# Reading an antibody interface with a Greek key protein

How does an antibody grip a surface where aromatic rings, charged side chains and exposed backbone lie side by side? It must cover the greasy parts while giving polar groups partners to replace the water they lose. That is the problem posed by our target, a beta/gamma crystallin 'Greek key' domain-containing protein from Streptomyces.

Target sequence: MRIRRTLRTAITSTVMTGVFVLGTGVASASSFLSWEGPQNTGRAKEVFACGCNNIDPNFRAAYRFKHTGQDATMYNQDNCQGQSHFTFHGSQESRDPFGWRSVFFHC

Starting antibody Fv: VH: QVQLQESGPGLVKPSQTLSLTCSFSGFSLSSSPYGVGWIRQPSGKGLEWLAYISAQDKKNYNPSLKSRLTISKDTSKNQVSLKITSVTAADTAVYFCARSQGYIITYWGQGTLVTVSS VL: DIQMTQSTSSLSASVGDRVTITCRASQRIDGFLAWYQQKPGKAVKLLIYYASGLQSGVPSRFSGSGSGTDYTLTISSLQQEDFATYFCQQFYDDPLTFGQGTKLEIK

Co-folded model of the target and the binder:
Amino acid sequence: MRIRRTLRTAITSTVMTGVFVLGTGVASASSFLSWEGPQNTGRAKEVFACGCNNIDPNFRAAYRFKHTGQDATMYNQDNCQGQSHFTFHGSQESRDPFGWRSVFFHC
Amino acid sequence: QVQLQESGPGLVKPSQTLSLTCSFSGFSLSSSPYGVGWIRQPSGKGLEWLAYISAQDKKNYNPSLKSRLTISKDTSKNQVSLKITSVTAADTAVYFCARSQGYIITYWGQGTLVTVSS
Amino acid sequence: DIQMTQSTSSLSASVGDRVTITCRASQRIDGFLAWYQQKPGKAVKLLIYYASGLQSGVPSRFSGSGSGTDYTLTISSLQQEDFATYFCQQFYDDPLTFGQGTKLEIK
């Protein structure tokens, strides 16, 4: 589920009115949605800003990565430090917990 | 669903190379964020992590054993292999393979005993 | 390497007992800890992830707690099928390391 995504693009100032009305050109960026409960249950949080995003430690029981053009690289440390673990090149999801601490979106 | 099965020689002589194979089903190491690793348990001792390989061919070895370990995968066969060179009696253990996602190990094989004896 | 210590190698208990198994890390691991159950002739089973998250399919009588360096696994009312060996494992940093195990035996 794309939480808040339609407006994340407070894209800016520029053409807000035109964008909403026409739905043109406002593409959702790639995003990483994660759940507090296993098997995609309970509340979820989404991260999608270009560059590094830390994943809330309470939201690592399941995930859905939505690829809309940007790859995402997963790290086992905060702030995208250390060696990367895995790079998503396409949409994927899992009902199982994961240990990643941060994600880097390649914009 | 997800299953992992170890196979190995049972008995190996000192100084030889131990070769183990993990055959798995219910997932693939082609484009997934999974990895397969090896853990061993010597008799009467705890578990020791040995090595891990990811779908993107990232490899990690236990540093204390790194010079003797080689991990590899054959994605088309759903297999991961481990070699341990120059074995001694200290390498006698039950060997497990296991699948992880982001370092959390969720599925294990049942284990295979390897005895190093002359 | 991060050393994981389970100070008790075996415990005797009866069906219905409350059992607590402890695990200590040689440095802070900030909740990056899992608990596993090992029974002879069966695959090892993940019980608890992130110190307190209950894996899907694990009975609610199992719980985990702790922070920093000190962690516990609790079985609130021991059942016949719970007699097994229990291992803690840190996934804070490489190499992944395990406690020596605590064997839970019938009294």

Every structure and outcome here is computed from a predicted interface rather than measured. Numbering runs sequentially along each chain, not by an antibody scheme. Binder residues carry VH or VL, and unprefixed residues are the target's. Each mutant is built on the baseline, the best design so far, and compared with it.

## VH Q56->T / VL Y92->E

VH Q56 rests on F86 and hydrogen-bonds to the T87 backbone, while VL Y92 lies against R101. Should we expect these mutations to enhance or reduce affinity?

Result: Expected to reduce it. The T87 bond and the packing on R101 both disappear. Threonine is probably too short, and glutamate offers arginine no flat ring.

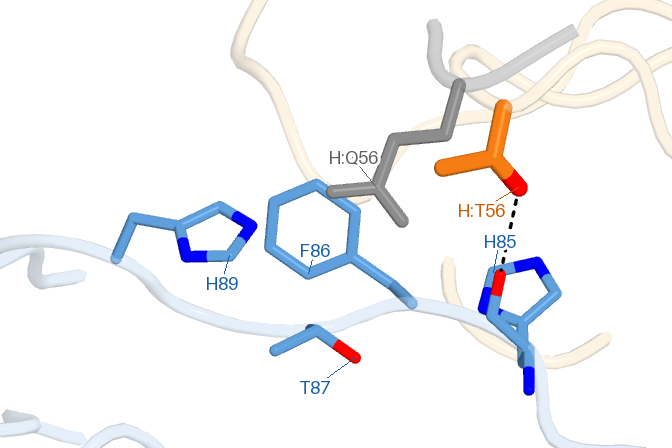
VH Q56->T near H85, F86, T87 and H89, with the old side chain gray, the new orange and target residues blue. Throughout, dashed lines are the polar contacts of just the one model drawn; the text counts only contacts that most of the models share.

## VH P33->I / VH R99->Y

VH P33 sits on F86, F88 and W100, and VH R99 forms a salt bridge with D96. Keep or toss this mutant?

Result: Toss; predicted binding worsens. Isoleucine additionally reaches Y63 and Q92, but tyrosine only grazes D96. Losing the charge pair may outweigh the extra packing.

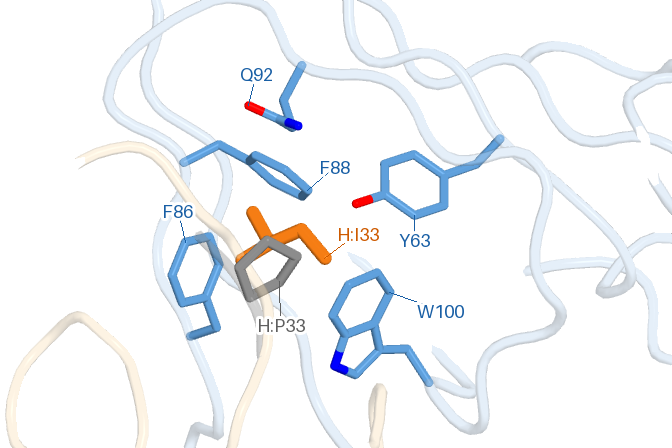
VH P33->I near Y63, F86, F88, Q92 and W100.

## VH P33->I / VH G102->Y

VH P33 covers that aromatic patch, and VH G102 bonds backbone to backbone with G99. Does this pair bind better or worse than the baseline?

Result: Far worse, by prediction. The antibody cannot be placed reliably, so contacts offer no explanation.

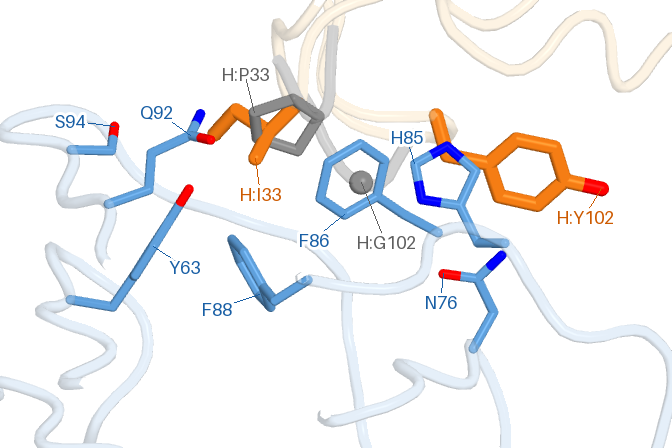
VH P33->I / VH G102->Y near Y63, N76, H85, F86 and F88.

## VL F32->I

VL F32 leans on R60 and R101. Is isoleucine expected to be affinity-enhancing or affinity-reducing?

Result: Expected to be enhancing, and this becomes the baseline. Isoleucine retains only R101, and VL Y50 loses its hydrogen bond to R60. The mutation stands alone and earns the credit, though these losses do not explain the gain.

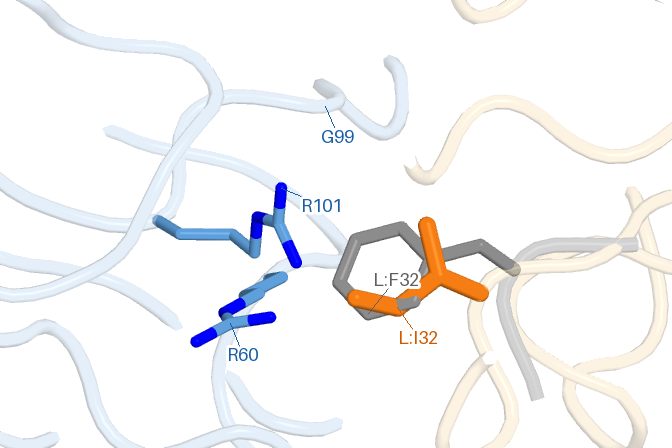
VL F32->I near R60, G99 and R101.

## VH Q101->G / VL Y50->P / VL L54->F

VH Q101 bonds to S94 and the backbone of D96, P97 and G99, while touching F98 and W100. VL Y50 meets R60 and the F98 and G99 backbone; VL L54 skims P38. Keep or toss?

Result: Toss; modelled binding weakens. Glycine retains only the G99 bond, proline loses the tyrosine's contacts, and phenylalanine remains peripheral. Stripping two side chains from this target loop probably costs more than new contacts elsewhere repay.

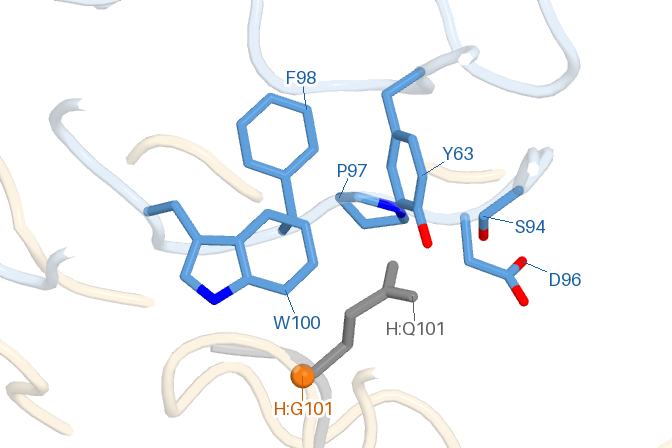
VH Q101->G near S94, D96, P97, F98 and W100.

## VH G102->H / VL Y50->F / VL S56->L

VH G102 bonds to G99, VL Y50 to the F98 and G99 backbone, and VL S56 to Q39. Is binding better or worse after these mutations?

Result: Predicted to be far worse. Histidine wedges among N76, H85, G99 and W100, while its neighbours lose contacts. Both VL positions give up their hydrogen bonds. Crowding and unpaired polar groups may each contribute.

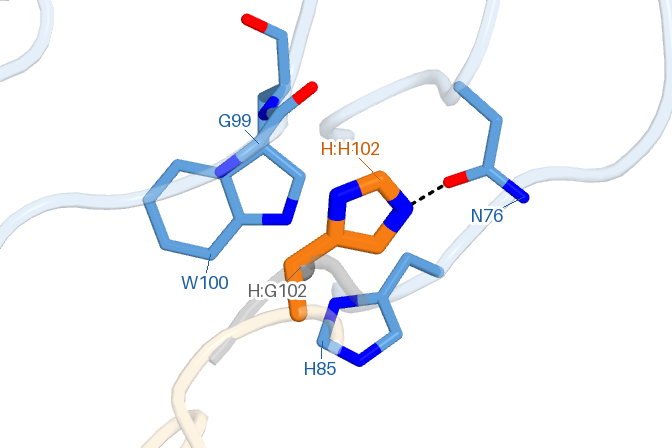
VH G102->H near N76, H85, G99 and W100.

## VH Q56->E / VH Y103->N

VH Q56 contacts F86 and T87, and VH Y103 lies against N76. Should affinity rise or fall?

Result: Expected to rise, so both mutations enter the baseline. Each position keeps its partners, and the VL Y92 backbone gains a bond to Q77, although VH G102 loses its G99 bond. The smaller asparagine may let the loops resettle, but neither mutation is isolated.

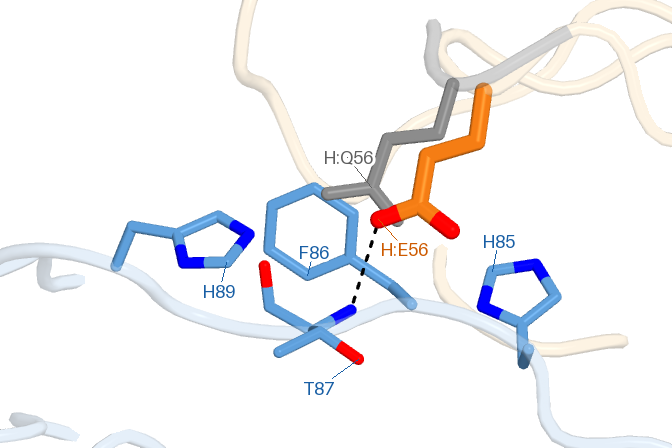
VH Q56->E near H85, F86, T87 and H89.

## VH S32->D / VH N103->S

VH S32 hardly reaches F86 and Q92, while VH N103 rests on N76. Keep or toss, binding-wise?

Result: Either; predicted binding is about the same, and the baseline stays. Aspartate remains marginal, and serine hydrogen-bonds to N76, which seems to accept either small polar partner.

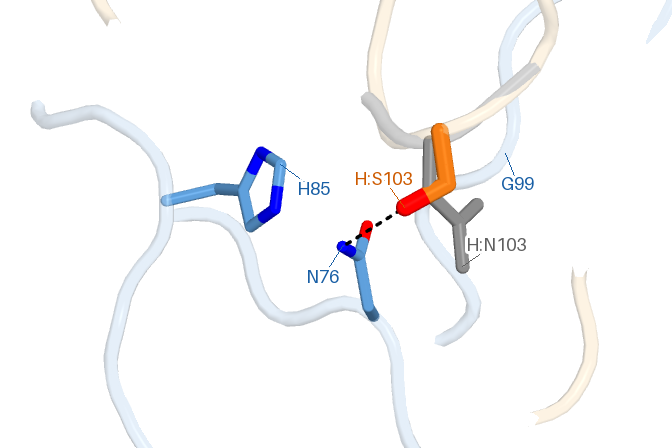
VH N103->S near N76, H85 and G99.

## VH S32->R / VH Q101->H / VH N103->Y

VH S32 brushes F86 and Q92, VH Q101 bonds to S94 and the adjoining loop, and VH N103 touches N76. Better or worse than the baseline?

Result: Worse, as computed. Arginine gains bonds to Q92 and the E93 backbone, but histidine loses those to S94 and D96. That loss, or tyrosine's return beside N76, could be responsible.

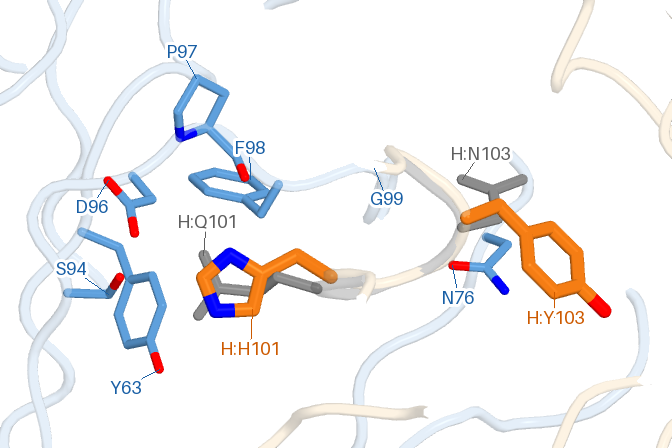
VH Q101->H / VH N103->Y near Y63, N76, S94, D96 and F98.

## VH S31->T / VH E56->Q / VH I104->L

VH S31 grazes F86 and Q92, VH E56 contacts F86 and T87, and VH I104 covers P97, F98 and G99. Do you expect enhanced or reduced affinity?

Result: Expected to be enhanced, and all three carry forward. Threonine's backbone bonds to Q92, the restored glutamine keeps both partners, and leucine holds P97 and F98. The VH N103 backbone now bonds to N76, and VL F91 meets G99. Several small adjustments plausibly add up.

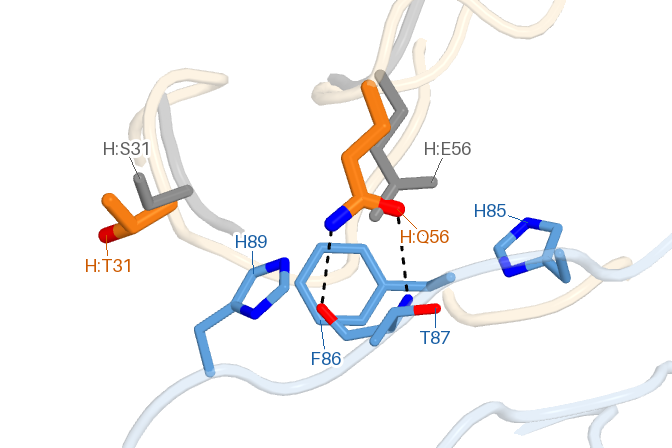
VH E56->Q / VH S31->T, shown with H85, F86, T87 and H89.

## VH G102->E / VL Y50->D / VL D93->S

VH G102 now lightly touches N76, H85, G99 and W100. VL Y50 contacts R60 and F98, and VL D93 bonds to Q77. Keep or toss?

Result: Toss; predicted binding falls sharply. Glutamate presses into the glycine's surroundings, while both VL positions largely disengage. Burying a charge may compound those losses.

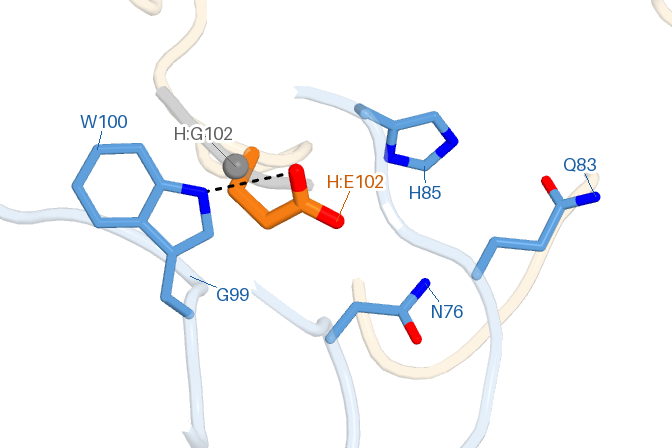
VH G102->E near N76, Q83, H85, G99 and W100.

## VH Q56->D / VH G102->Y

VH Q56 reaches the T87 backbone, and VH G102 sits beside N76, H85 and W100. Does this mutant bind better or worse?

Result: Far worse in the prediction. Aspartate misses T87. Tyrosine gains contacts, but VH Q101 loses W100 and VH N103 loses N76, suggesting that the ring displaces its neighbours.

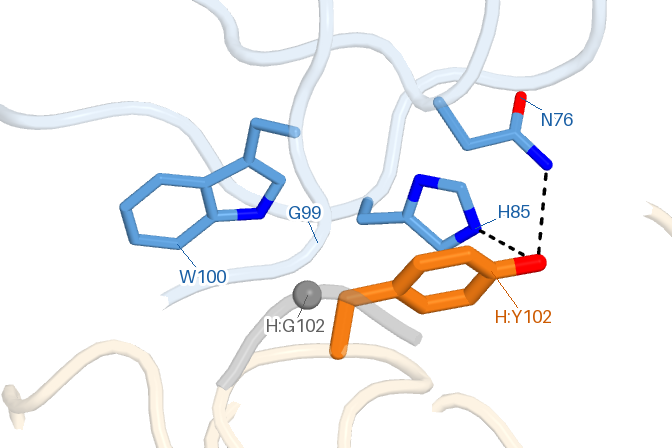
VH G102->Y near N76, H85, G99 and W100.

## VH T106->S

VH T106 only skims P97. Is serine expected to enhance or reduce affinity?

Result: Expected to do neither, so the baseline stands. Serine makes no lasting target contact, and the missing methyl group apparently contributes little.

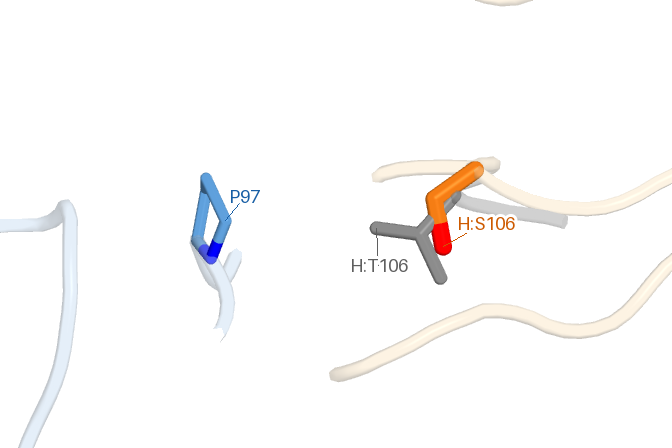
VH T106->S near P97.

## VH T31->L / VH P33->R / VH N60->S

VH T31 bonds to Q92 through its backbone, VH P33 covers the aromatic patch, and VH N60 brushes Q83. Keep or toss?

Result: Either; computed binding is about equal, leaving the baseline unchanged. Leucine preserves the backbone bond, and serine stays peripheral. Arginine covers the patch and bonds to Y63 and the E93 backbone, perhaps just repaying the cost of shedding water.

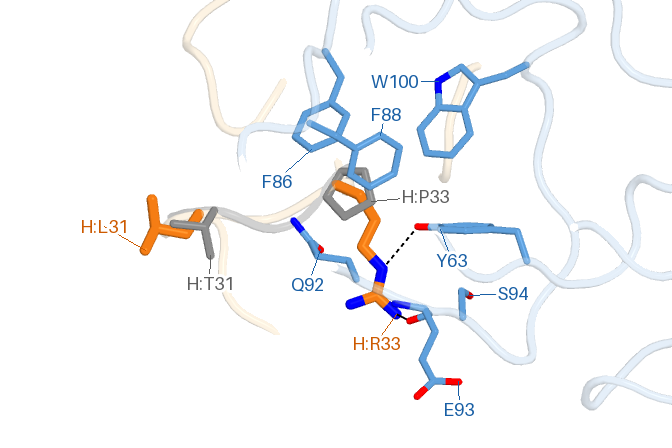
VH P33->R / VH T31->L near Y63, F86, F88, Q92, E93 and W100.

## VH P33->A

VH P33 lies on F86, F88 and W100. Does alanine leave binding better or worse?

Result: Neither; predicted binding looks about equal, and proline stays. Alanine touches the same rings and adds a backbone bond to Q92, so the proline ring appears dispensable.

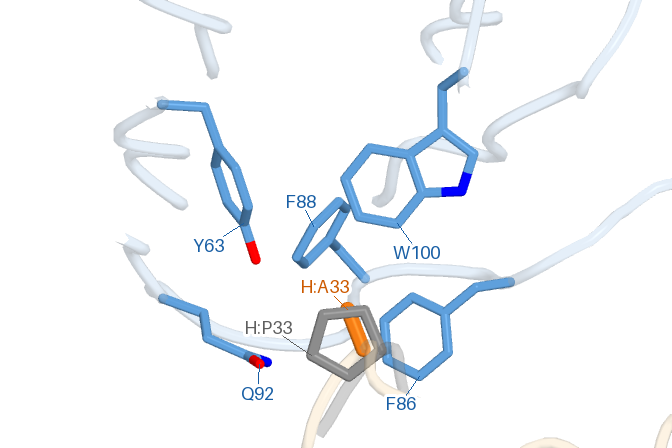
VH P33->A near Y63, F86, F88, Q92 and W100.

## What does this target want?

The best design carries VH S31->T / VH Y103->N / VH I104->L / VL F32->I. Its interface is confidently modelled, and it is predicted to bind far better than the start.

Final sequence: VH: QVQLQESGPGLVKPSQTLSLTCSFSGFSLSTSPYGVGWIRQPSGKGLEWLAYISAQDKKNYNPSLKSRLTISKDTSKNQVSLKITSVTAADTAVYFCARSQGNLITYWGQGTLVTVSS VL: DIQMTQSTSSLSASVGDRVTITCRASQRIDGILAWYQQKPGKAVKLLIYYASGLQSGVPSRFSGSGSGTDYTLTISSLQQEDFATYFCQQFYDDPLTFGQGTKLEIK

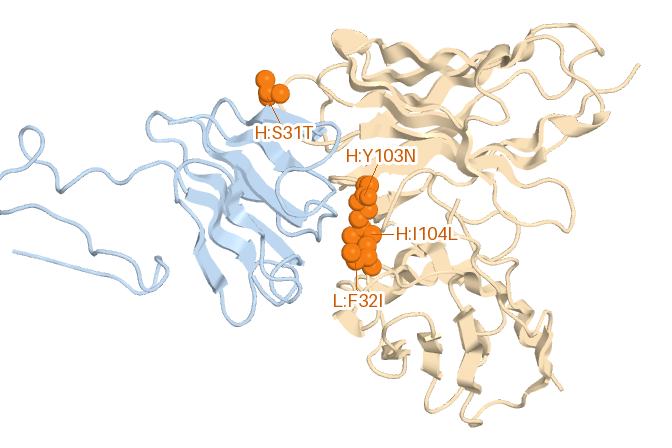
The final complex, with the target pale blue, the binder pale orange and side chains that differ from the start as orange spheres.

The predictions favor a close fit to the target loop from D96 to W100. Glutamine at VH 101 and tyrosine at VL 50 bond to its backbone, arginine at VH 99 pairs with D96, and leucine at VH 104 covers P97 and F98.

Around that core, they favor isoleucine over phenylalanine at VL 32, a small polar residue at VH 103, and glutamine or glutamate at VH 56, long enough to reach T87. VH 33 covers the aromatic patch but tolerates variety.

Above all, they argue against bulk at VH 102, since every mutant replacing that glycine fares far worse, and against giving up the core's polar contacts. Most of these preferences, including the one for glycine, are inferred from combined mutations. Extra contacts alone do not promise better predicted binding, so always ask what a new side chain costs its neighbours.